Biochemist: The target is sulfiredoxin from Cyanobacteriota, possibly a single domain of it: MHEAVLPLAAIRRPLQRALDEAKLAALMASIAAEGQREPIDVLEVDGQFWGFNGCHRVTAHERLGLTSIRARVRRANRAVLRMHLR

The starting binder is a nanobody: QVQLQESGGGLVQAGGSLRLSCAASGSISSNYFMGWYRQAPGKQRELLASITSRGVILYADSVKDRFTISRDNAKNTVYLQINSLKPEDTAVYYCNSRNLLLPRGKDEYWGQGTQVTVSS

Backbone model:
């Protein structure tokens, strides 16, 4: 497991979740004031990056006009990936 | 590796206006905020306005109606238009650039500051 800066476009996000606009506004303000304090969690499977949480943080970065996000990357296999997709 | 140079400060009468400039040298990625702070004698440095490379702007409530930040990406320069100046706006004004992917104090740059003095 390691930290990396990933392009937002490189992170696959197969699970759609409803966004809480109040939480999103608060995250944008926090990132603008303090920067990104915590990386999001990402799986690396066969050279591809997969995100299953952190939807508010990713969206906050996008709305602030950022193109990247700091991520904690864990290498995994397809069995682990399949467990997250269910 | 980023250097910032402010200009445009000076002495102005109350009610007047100034336009501050901050020229950045070096490569600034889309992950950086450019912002303006000020510090009056005996007070803490306060954030006034910030802008991303894509033009997303945030203002402090105290200056929202009087100050305008703008950006010229071709010149790698941000501006702060400060209008309806009051004696309490007297301060050193600082340009700041920082990487939003990291916490404050990491990968963060400051200019030398430009003095704004508002006479009554």
């Amino acid at each position: 497991m390691h930290e990396a800066v990933l392009p937002l476009a490189a992170i696959r996000r197969p699970l759609q979740r409803a966004l809480d606009e109040a939480k999103l506004a608060a995250l944008m303000a926090s990132i603008a004031a303090e920067g990104q304090r915590e990386p999001i969690d990402v799986l690396e499977v066969d050279g591809q990056f997969w995100g299953f949480n952190g939807c508010h943080r990713v969206t906050a970065h996008e709305r602030l006009g950022l193109t990247s996000i700091r991520a904690r990357v864990r290498r995994a296999n397809r069995a682990v990936l399949r467990m997250h997709l269910r | 590796q980023v250097q910032l140079q402010e200009s445009g400060g000076g002495l102005v009468q109350a009610g007047g206006s100034l336009r501050l400039s901050c020229a950045a040298s070096g490569s600034i990625s889309s992950n950086y905020f450019m912002g303006w702070y000020r510090q009056a004698p005996g007070k803490q440095r306060e954030l006034l306005a910030s802008i991303t490379s894509r033009g997303v702007i945030l203002y402090a409530d105290s200056v929202k109606d009087r100050f305008t930040i703008s950006r010229d990406n071709a010149k790698n320069t941000v501006y702060l238009q400060i209008n309806s100046l009051k004696p309490e706006d007297t301060a050193v004004y600082y340009c700041n650039s920082r990487n939003l992917l990291l916490p404050r104090g990491k990968d963060e740059y400051w200019g030398q500051g430009t003095q704004v003095t508002v006479s009554s």

Numbering runs sequentially along each chain, without an antibody scheme. Where does the nanobody sit?

Structural biologist: On the target's helix and loop from Met28 to Arg37, its stretch from His61 to Arg70, and nearby Val5. Every structure and outcome here comes from computation, not measurement. Each design places replacements in the incumbent, the best binder so far.

Biochemist: In CDR1, Ser30 hydrogen-bonds to target Thr67 and Phe33 rests on target Ala32. In CDR3, Leu101 lies against target Val5 and Ser68. Does Ser30Asn/Phe33Tyr/Leu101Ser weaken or strengthen the grip?

Structural biologist: It weakens the predicted grip. Asn30 touches Thr67 without the hydrogen bond, Tyr33 stays on Ala32, and Ser101 and the binder's Asn31 bond to the target backbone. Lost hydrophobic bulk at 101 may outweigh those bonds, but no replacement is isolated.

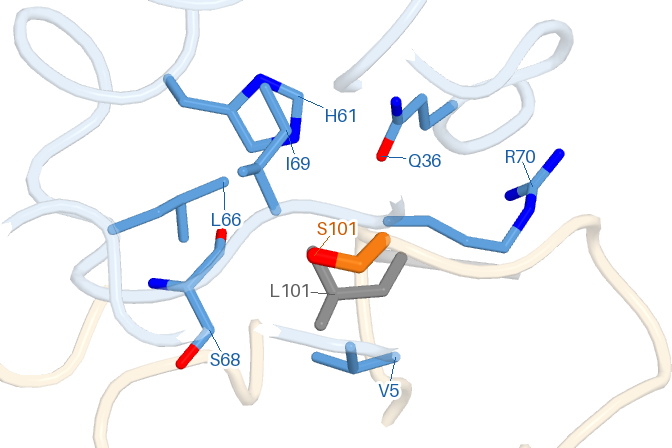
Leu101Ser, old side chain gray and new orange, with target residues including Val5, Ser68 and Arg70 in blue. The close-ups each come from a single predicted structure, whose polar contacts are dashed; some don't hold up in repeat predictions, and the text doesn't count them.

Biochemist: Could Ser30Asn alone, at that contact with target Thr67, boost binding?

Structural biologist: No, predicted binding stays level. Asn30 only grazes target Leu66 and Thr67, so the serine's hydrogen bond seems dispensable.

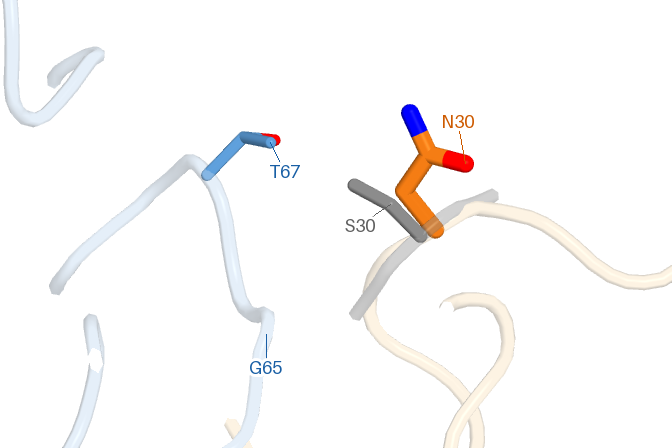
Ser30Asn with target Gly65 and Thr67.

Biochemist: Ser29 has no lasting target contact, and CDR2's Leu58 skims target Ala32. With Ser30 changed too, does Ser29Asp/Ser30Asn/Leu58Ile gain or lose affinity?

Structural biologist: It gains predicted affinity and becomes the incumbent. Asp29 stays free, Asn30 touches target Thr67, and Ile58 brushes target Ala32 and Leu64. The binder's Asn31 bonds to the backbone of target Thr67 and Ser68, but it did so in the first design too. Since Ser30Asn alone is neutral, the other replacements probably matter.

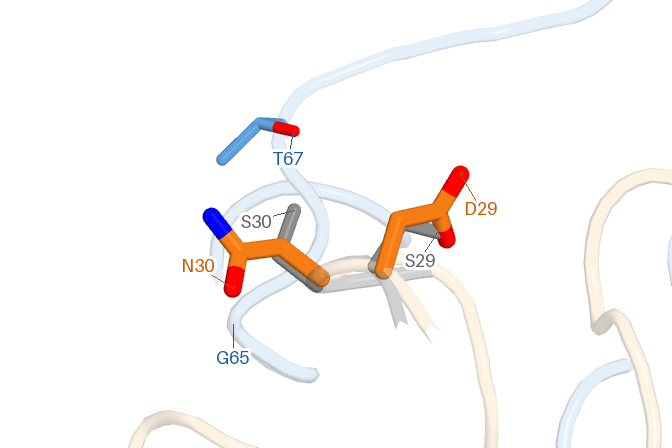
Ser30Asn and Ser29Asp with target Gly65 and Thr67.

Biochemist: CDR2's Arg54 lies against target Gly65. Does Arg54Lys cost us anything?

Structural biologist: No, predicted binding holds, and the incumbent stays. Lysine makes the same contact, suggesting that either long, basic side chain serves.

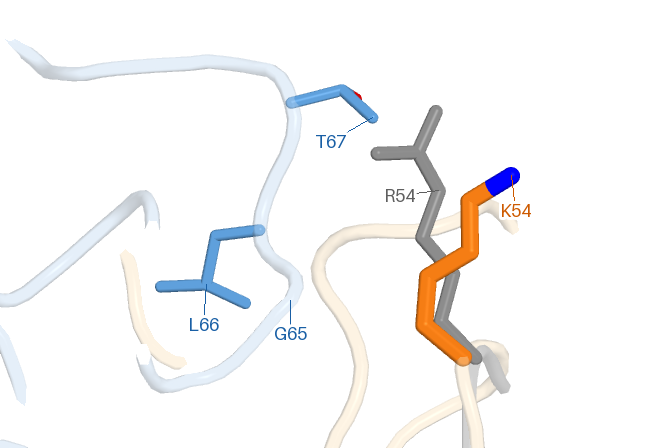
Arg54Lys with target Gly65, Leu66 and Thr67.

Biochemist: Phe33 still rests on target Ala32, while CDR2's Ser53 has no stable partner. What does Phe33Gly/Ser53Met do to the grip?

Structural biologist: It strengthens the modelled grip, and both replacements carry forward. Neither new residue engages the target, but framework Leu47 now meets target Ala33, Ile58 reaches target Ala29, and Thr52 leans on target Leu64. Removing the ring may let the helix settle closer, though Met53 could contribute.

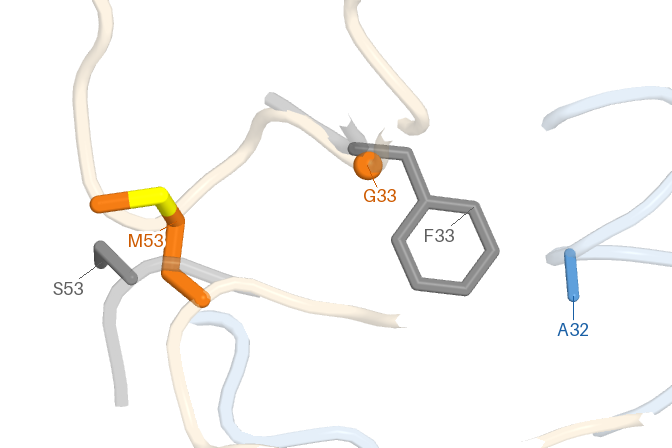
Phe33Gly and Ser53Met with target Ala32.

Biochemist: In CDR3, Leu100 nestles among target Ile31, Ala32 and Leu66, Leu101 covers target Val5 and Ser68, and Leu102 skirts target Glu34 to Gln36 and Arg70. Could Leu100Asp/Leu101Tyr/Leu102Met boost binding?

Structural biologist: No, predicted binding falls sharply. The complex cannot be placed reliably, so there are no new contacts to read. Burying a charge in that hydrophobic patch is one plausible cause, and crowding by tyrosine another.

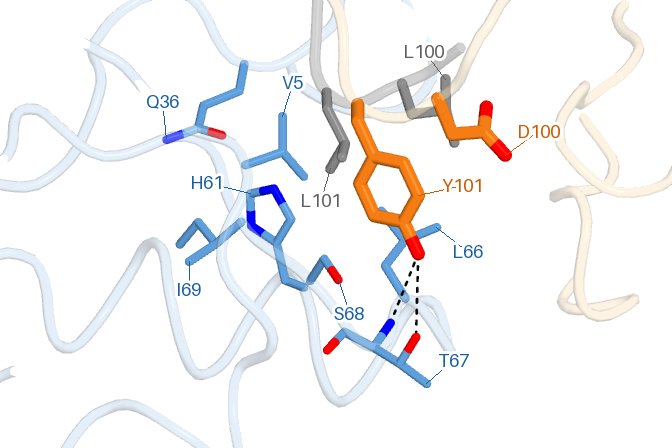
Leu101Tyr and Leu100Asp with target residues including Val5, Gln36, Leu66 and Ser68.

Biochemist: Arg54 still meets target Gly65. Does Arg54Lys gain or lose affinity in the present incumbent?

Structural biologist: Neither; computed affinity is conserved. Lysine again keeps the contact, so the guanidinium group appears unnecessary. The incumbent retains arginine.

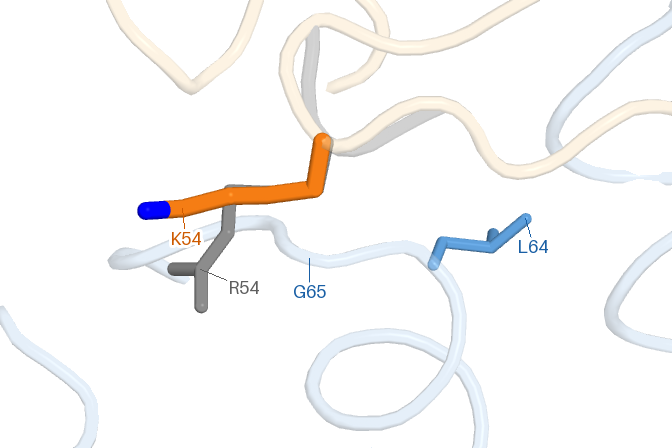
Arg54Lys with target Leu64 and Gly65.

Biochemist: CDR1's Met34 makes no sustained contact with the target. Does Met34Thr cost anything?

Structural biologist: No, it gains predicted binding and becomes the incumbent. Thr34 also stays off the target, yet the binder's Arg104 forms a salt bridge with target Glu34. Asn31 loses its bonds to the target backbone, and Arg98 loses its bond to target Ala32. Position 34 usually faces a nanobody's core, so a smaller residue may shift the loops indirectly.

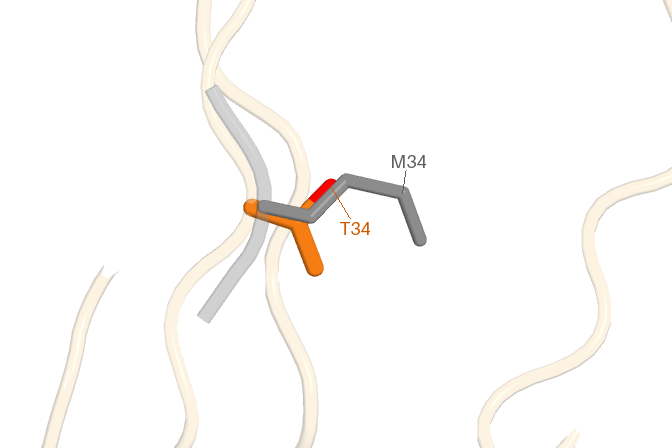
Met34Thr, with no target residue close enough to be drawn.

Biochemist: Asn30 now bonds to the backbone of target Gly65, while Leu100 and Leu101 keep their patches around target Ile31 and Val5. Does Asn30Phe/Leu100Asn/Leu101Phe weaken or strengthen the grip?

Structural biologist: It greatly weakens the predicted grip, leaving no trustworthy arrangement of the complex. Again a polar residue at 100 comes with a ring at 101. Either could disrupt the fit, and Phe30 cannot be excluded.

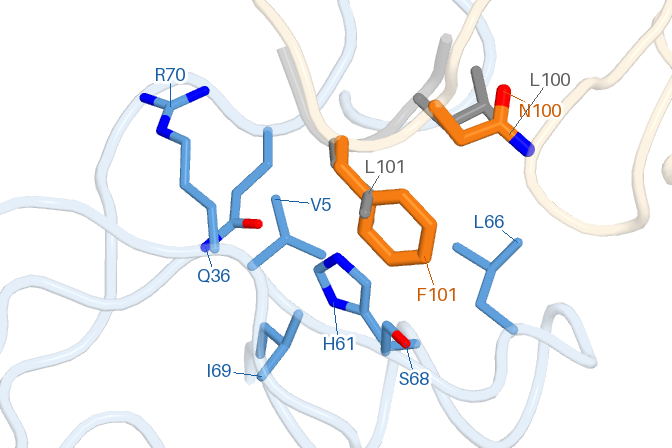
Leu101Phe and Leu100Asn with target residues including Val5, Gln36, Leu66 and Ser68.

Biochemist: CDR2's Thr52 touches target Leu64 and hydrogen-bonds to its backbone. Could Thr52His boost binding?

Structural biologist: No, predicted binding drops steeply. Histidine keeps the hydrogen bond but trades contact with Leu64 for target Gly65 and Leu66. The ring is probably too large for a spot that suits threonine's compact, partly nonpolar shape.

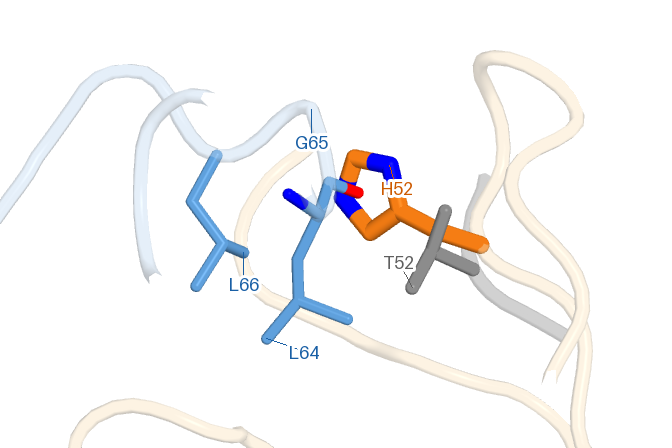
Thr52His with target Leu64, Gly65 and Leu66.

Biochemist: Besides touching target Ile31, Ala32 and Leu66, Leu100 makes a main-chain hydrogen bond with target Gln36. Does Leu100Ile gain or lose affinity?

Structural biologist: It loses a great deal of predicted affinity. Isoleucine keeps Gln36 and Leu66 but lets go of Ile31 and Ala32. Leu101 also leaves target Val5, and Arg104 loses its salt bridge, although Arg98 gains backbone bonds. Branching nearer the main chain probably spoils the fit, so hydrophobicity alone seems insufficient.

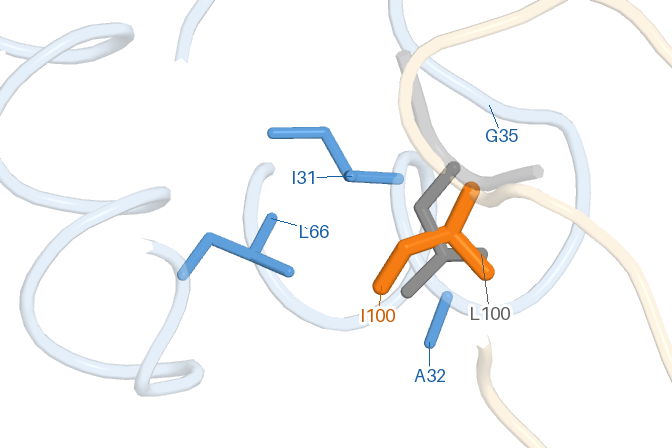
Leu100Ile with target Ile31, Ala32, Gly35 and Leu66.

Biochemist: In CDR2, Val56 rests on target Arg63 and Leu64, and Ile58 on target Ala29 and Ala32. CDR3's Pro103 grazes target Glu34, Gln36, Arg37 and Arg70. Does Val56Leu/Ile58Tyr/Pro103Gln cost anything?

Structural biologist: Yes, much predicted binding is lost. Leu56 keeps its partners and Gln103 meets Arg37, but Tyr58 only skims Ala32. Leu100 loses Ala32, and Arg104 its salt bridge. Tyrosine may be too bulky against the helix, or losing proline may loosen CDR3; the effects are not separable.

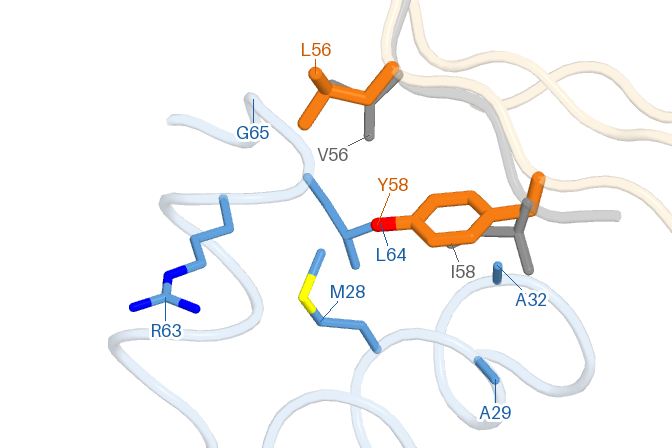
Val56Leu and Ile58Tyr with target residues including Ala29, Ala32, Arg63 and Leu64.

Biochemist: How does Asn30Tyr, replacing the side chain bonded to target Gly65, affect the grip?

Structural biologist: The modelled grip is essentially unchanged, so Asn30 stays. Tyrosine brushes target Gly65 to Thr67, while the binder's Asn31 bonds again to target Thr67 and Ser68. This looks like a tolerant edge of the interface.

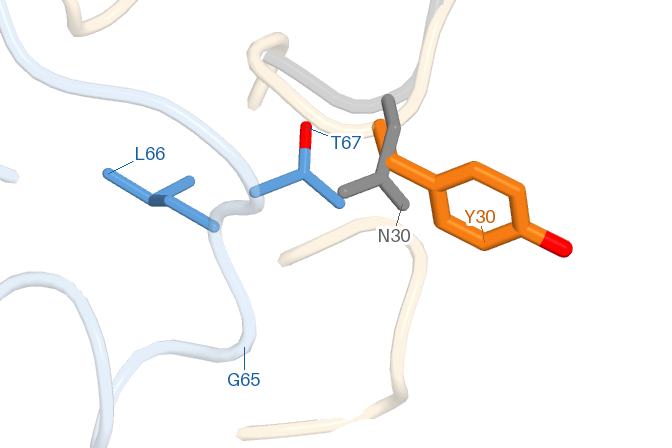
Asn30Tyr with target Gly65, Leu66 and Thr67.

Biochemist: Val56 sits by target Arg63 and Leu64. Leu101 covers target Val5 and Ser68, with its backbone bonded to target Arg70. Could Val56Ile/Leu101Trp boost binding?

Structural biologist: No, predicted binding falls heavily, and no dependable binding geometry emerges. Every design with a ring at 101 has fared this way, suggesting limited room, though each includes other replacements.

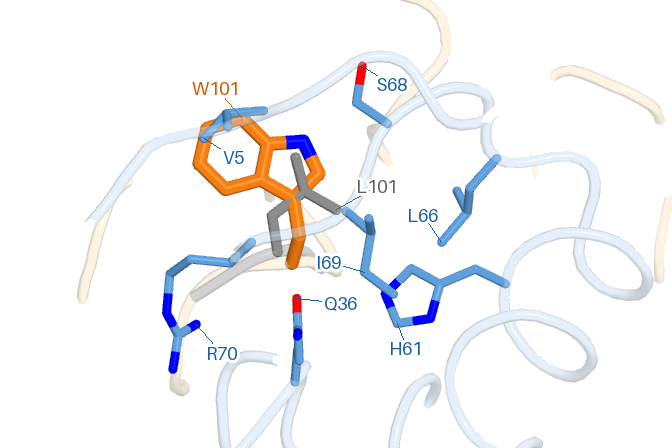
Leu101Trp with target residues including Val5, Ser68 and Arg70.

Biochemist: CDR3's Arg98 now bonds to the backbone of target Ala33, and Pro103 has only glancing contacts. Does Arg98Phe/Pro103Ile gain or lose affinity?

Structural biologist: Neither; predicted affinity is conserved, and the incumbent stays. Phe98 spreads across target Ala32 to Gly35, while Ile103 remains peripheral. Arg104 loses its salt bridge but bonds to the Ala33 backbone. The new contacts may offset the lost ones.

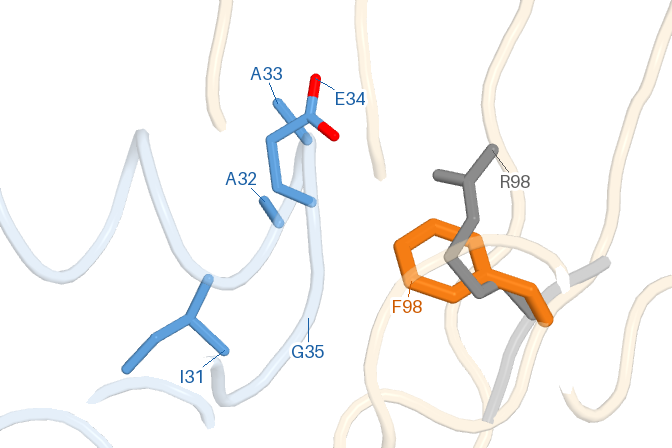
Arg98Phe with target Ile31 through Gly35.

Biochemist: Leu100 lies among target Ile31, Ala32 and Leu66, and Leu102 against target Arg70. Does Leu100Lys/Leu102Gln cost anything?

Structural biologist: Yes, predicted binding is lost. Lys100 keeps Leu66 and the main-chain bond to target Gln36, and bonds to the Ala32 backbone, but leaves Ile31. Gln102 only grazes Arg70. Lysine's long hydrocarbon stem may partly mimic leucine, though either replacement could account for the decline.

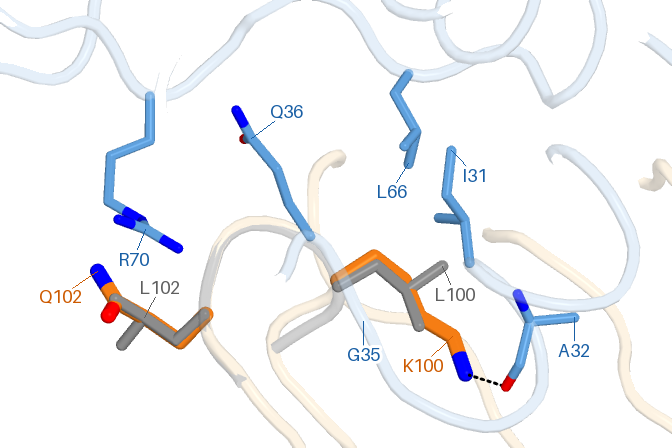
Leu100Lys and Leu102Gln with target residues including Ile31, Ala32, Leu66 and Arg70.

Biochemist: Which design is best overall?

Structural biologist: The one carrying Ser29Asp/Ser30Asn/Phe33Gly/Met34Thr/Ser53Met/Leu58Ile, with a confidently modelled interface and far better predicted binding than the start: QVQLQESGGGLVQAGGSLRLSCAASGSIDNNYGTGWYRQAPGKQRELLASITMRGVIIYADSVKDRFTISRDNAKNTVYLQINSLKPEDTAVYYCNSRNLLLPRGKDEYWGQGTQVTVSS

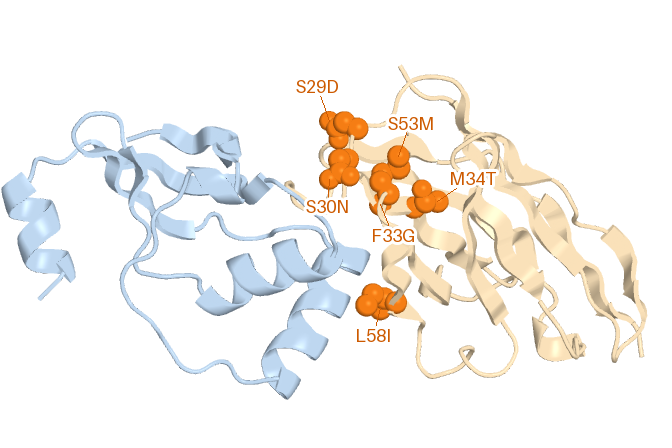
The final complex, target pale blue and binder pale orange, with side chains that differ from the start as orange spheres.

Biochemist: What does this target want from a binder?

Structural biologist: The predictions favor a leucine-rich CDR3. Leu100 fits target Ile31, Ala32 and Leu66, Leu101 covers target Val5 and Ser68, and their backbones bond to target Gln36 and Arg70. Leu102 rests on Arg70, and Arg104 pairs with target Glu34, although that bridge appears replaceable.

In CDR2, they favor compact Thr52 and Val56 at target Leu64, and Ile58 against the helix alanines, with framework Leu47 alongside. In CDR1, they favor Thr34 and, together with CDR2's Met53, Gly33, none of which holds the target directly. Binder positions 30, 54 and 98 allow some variety.

They disfavor isoleucine at 100 and histidine at 52 most clearly. On evidence from combined replacements, they also argue against polar residues at 100, serine or rings at 101, and tyrosine at 58.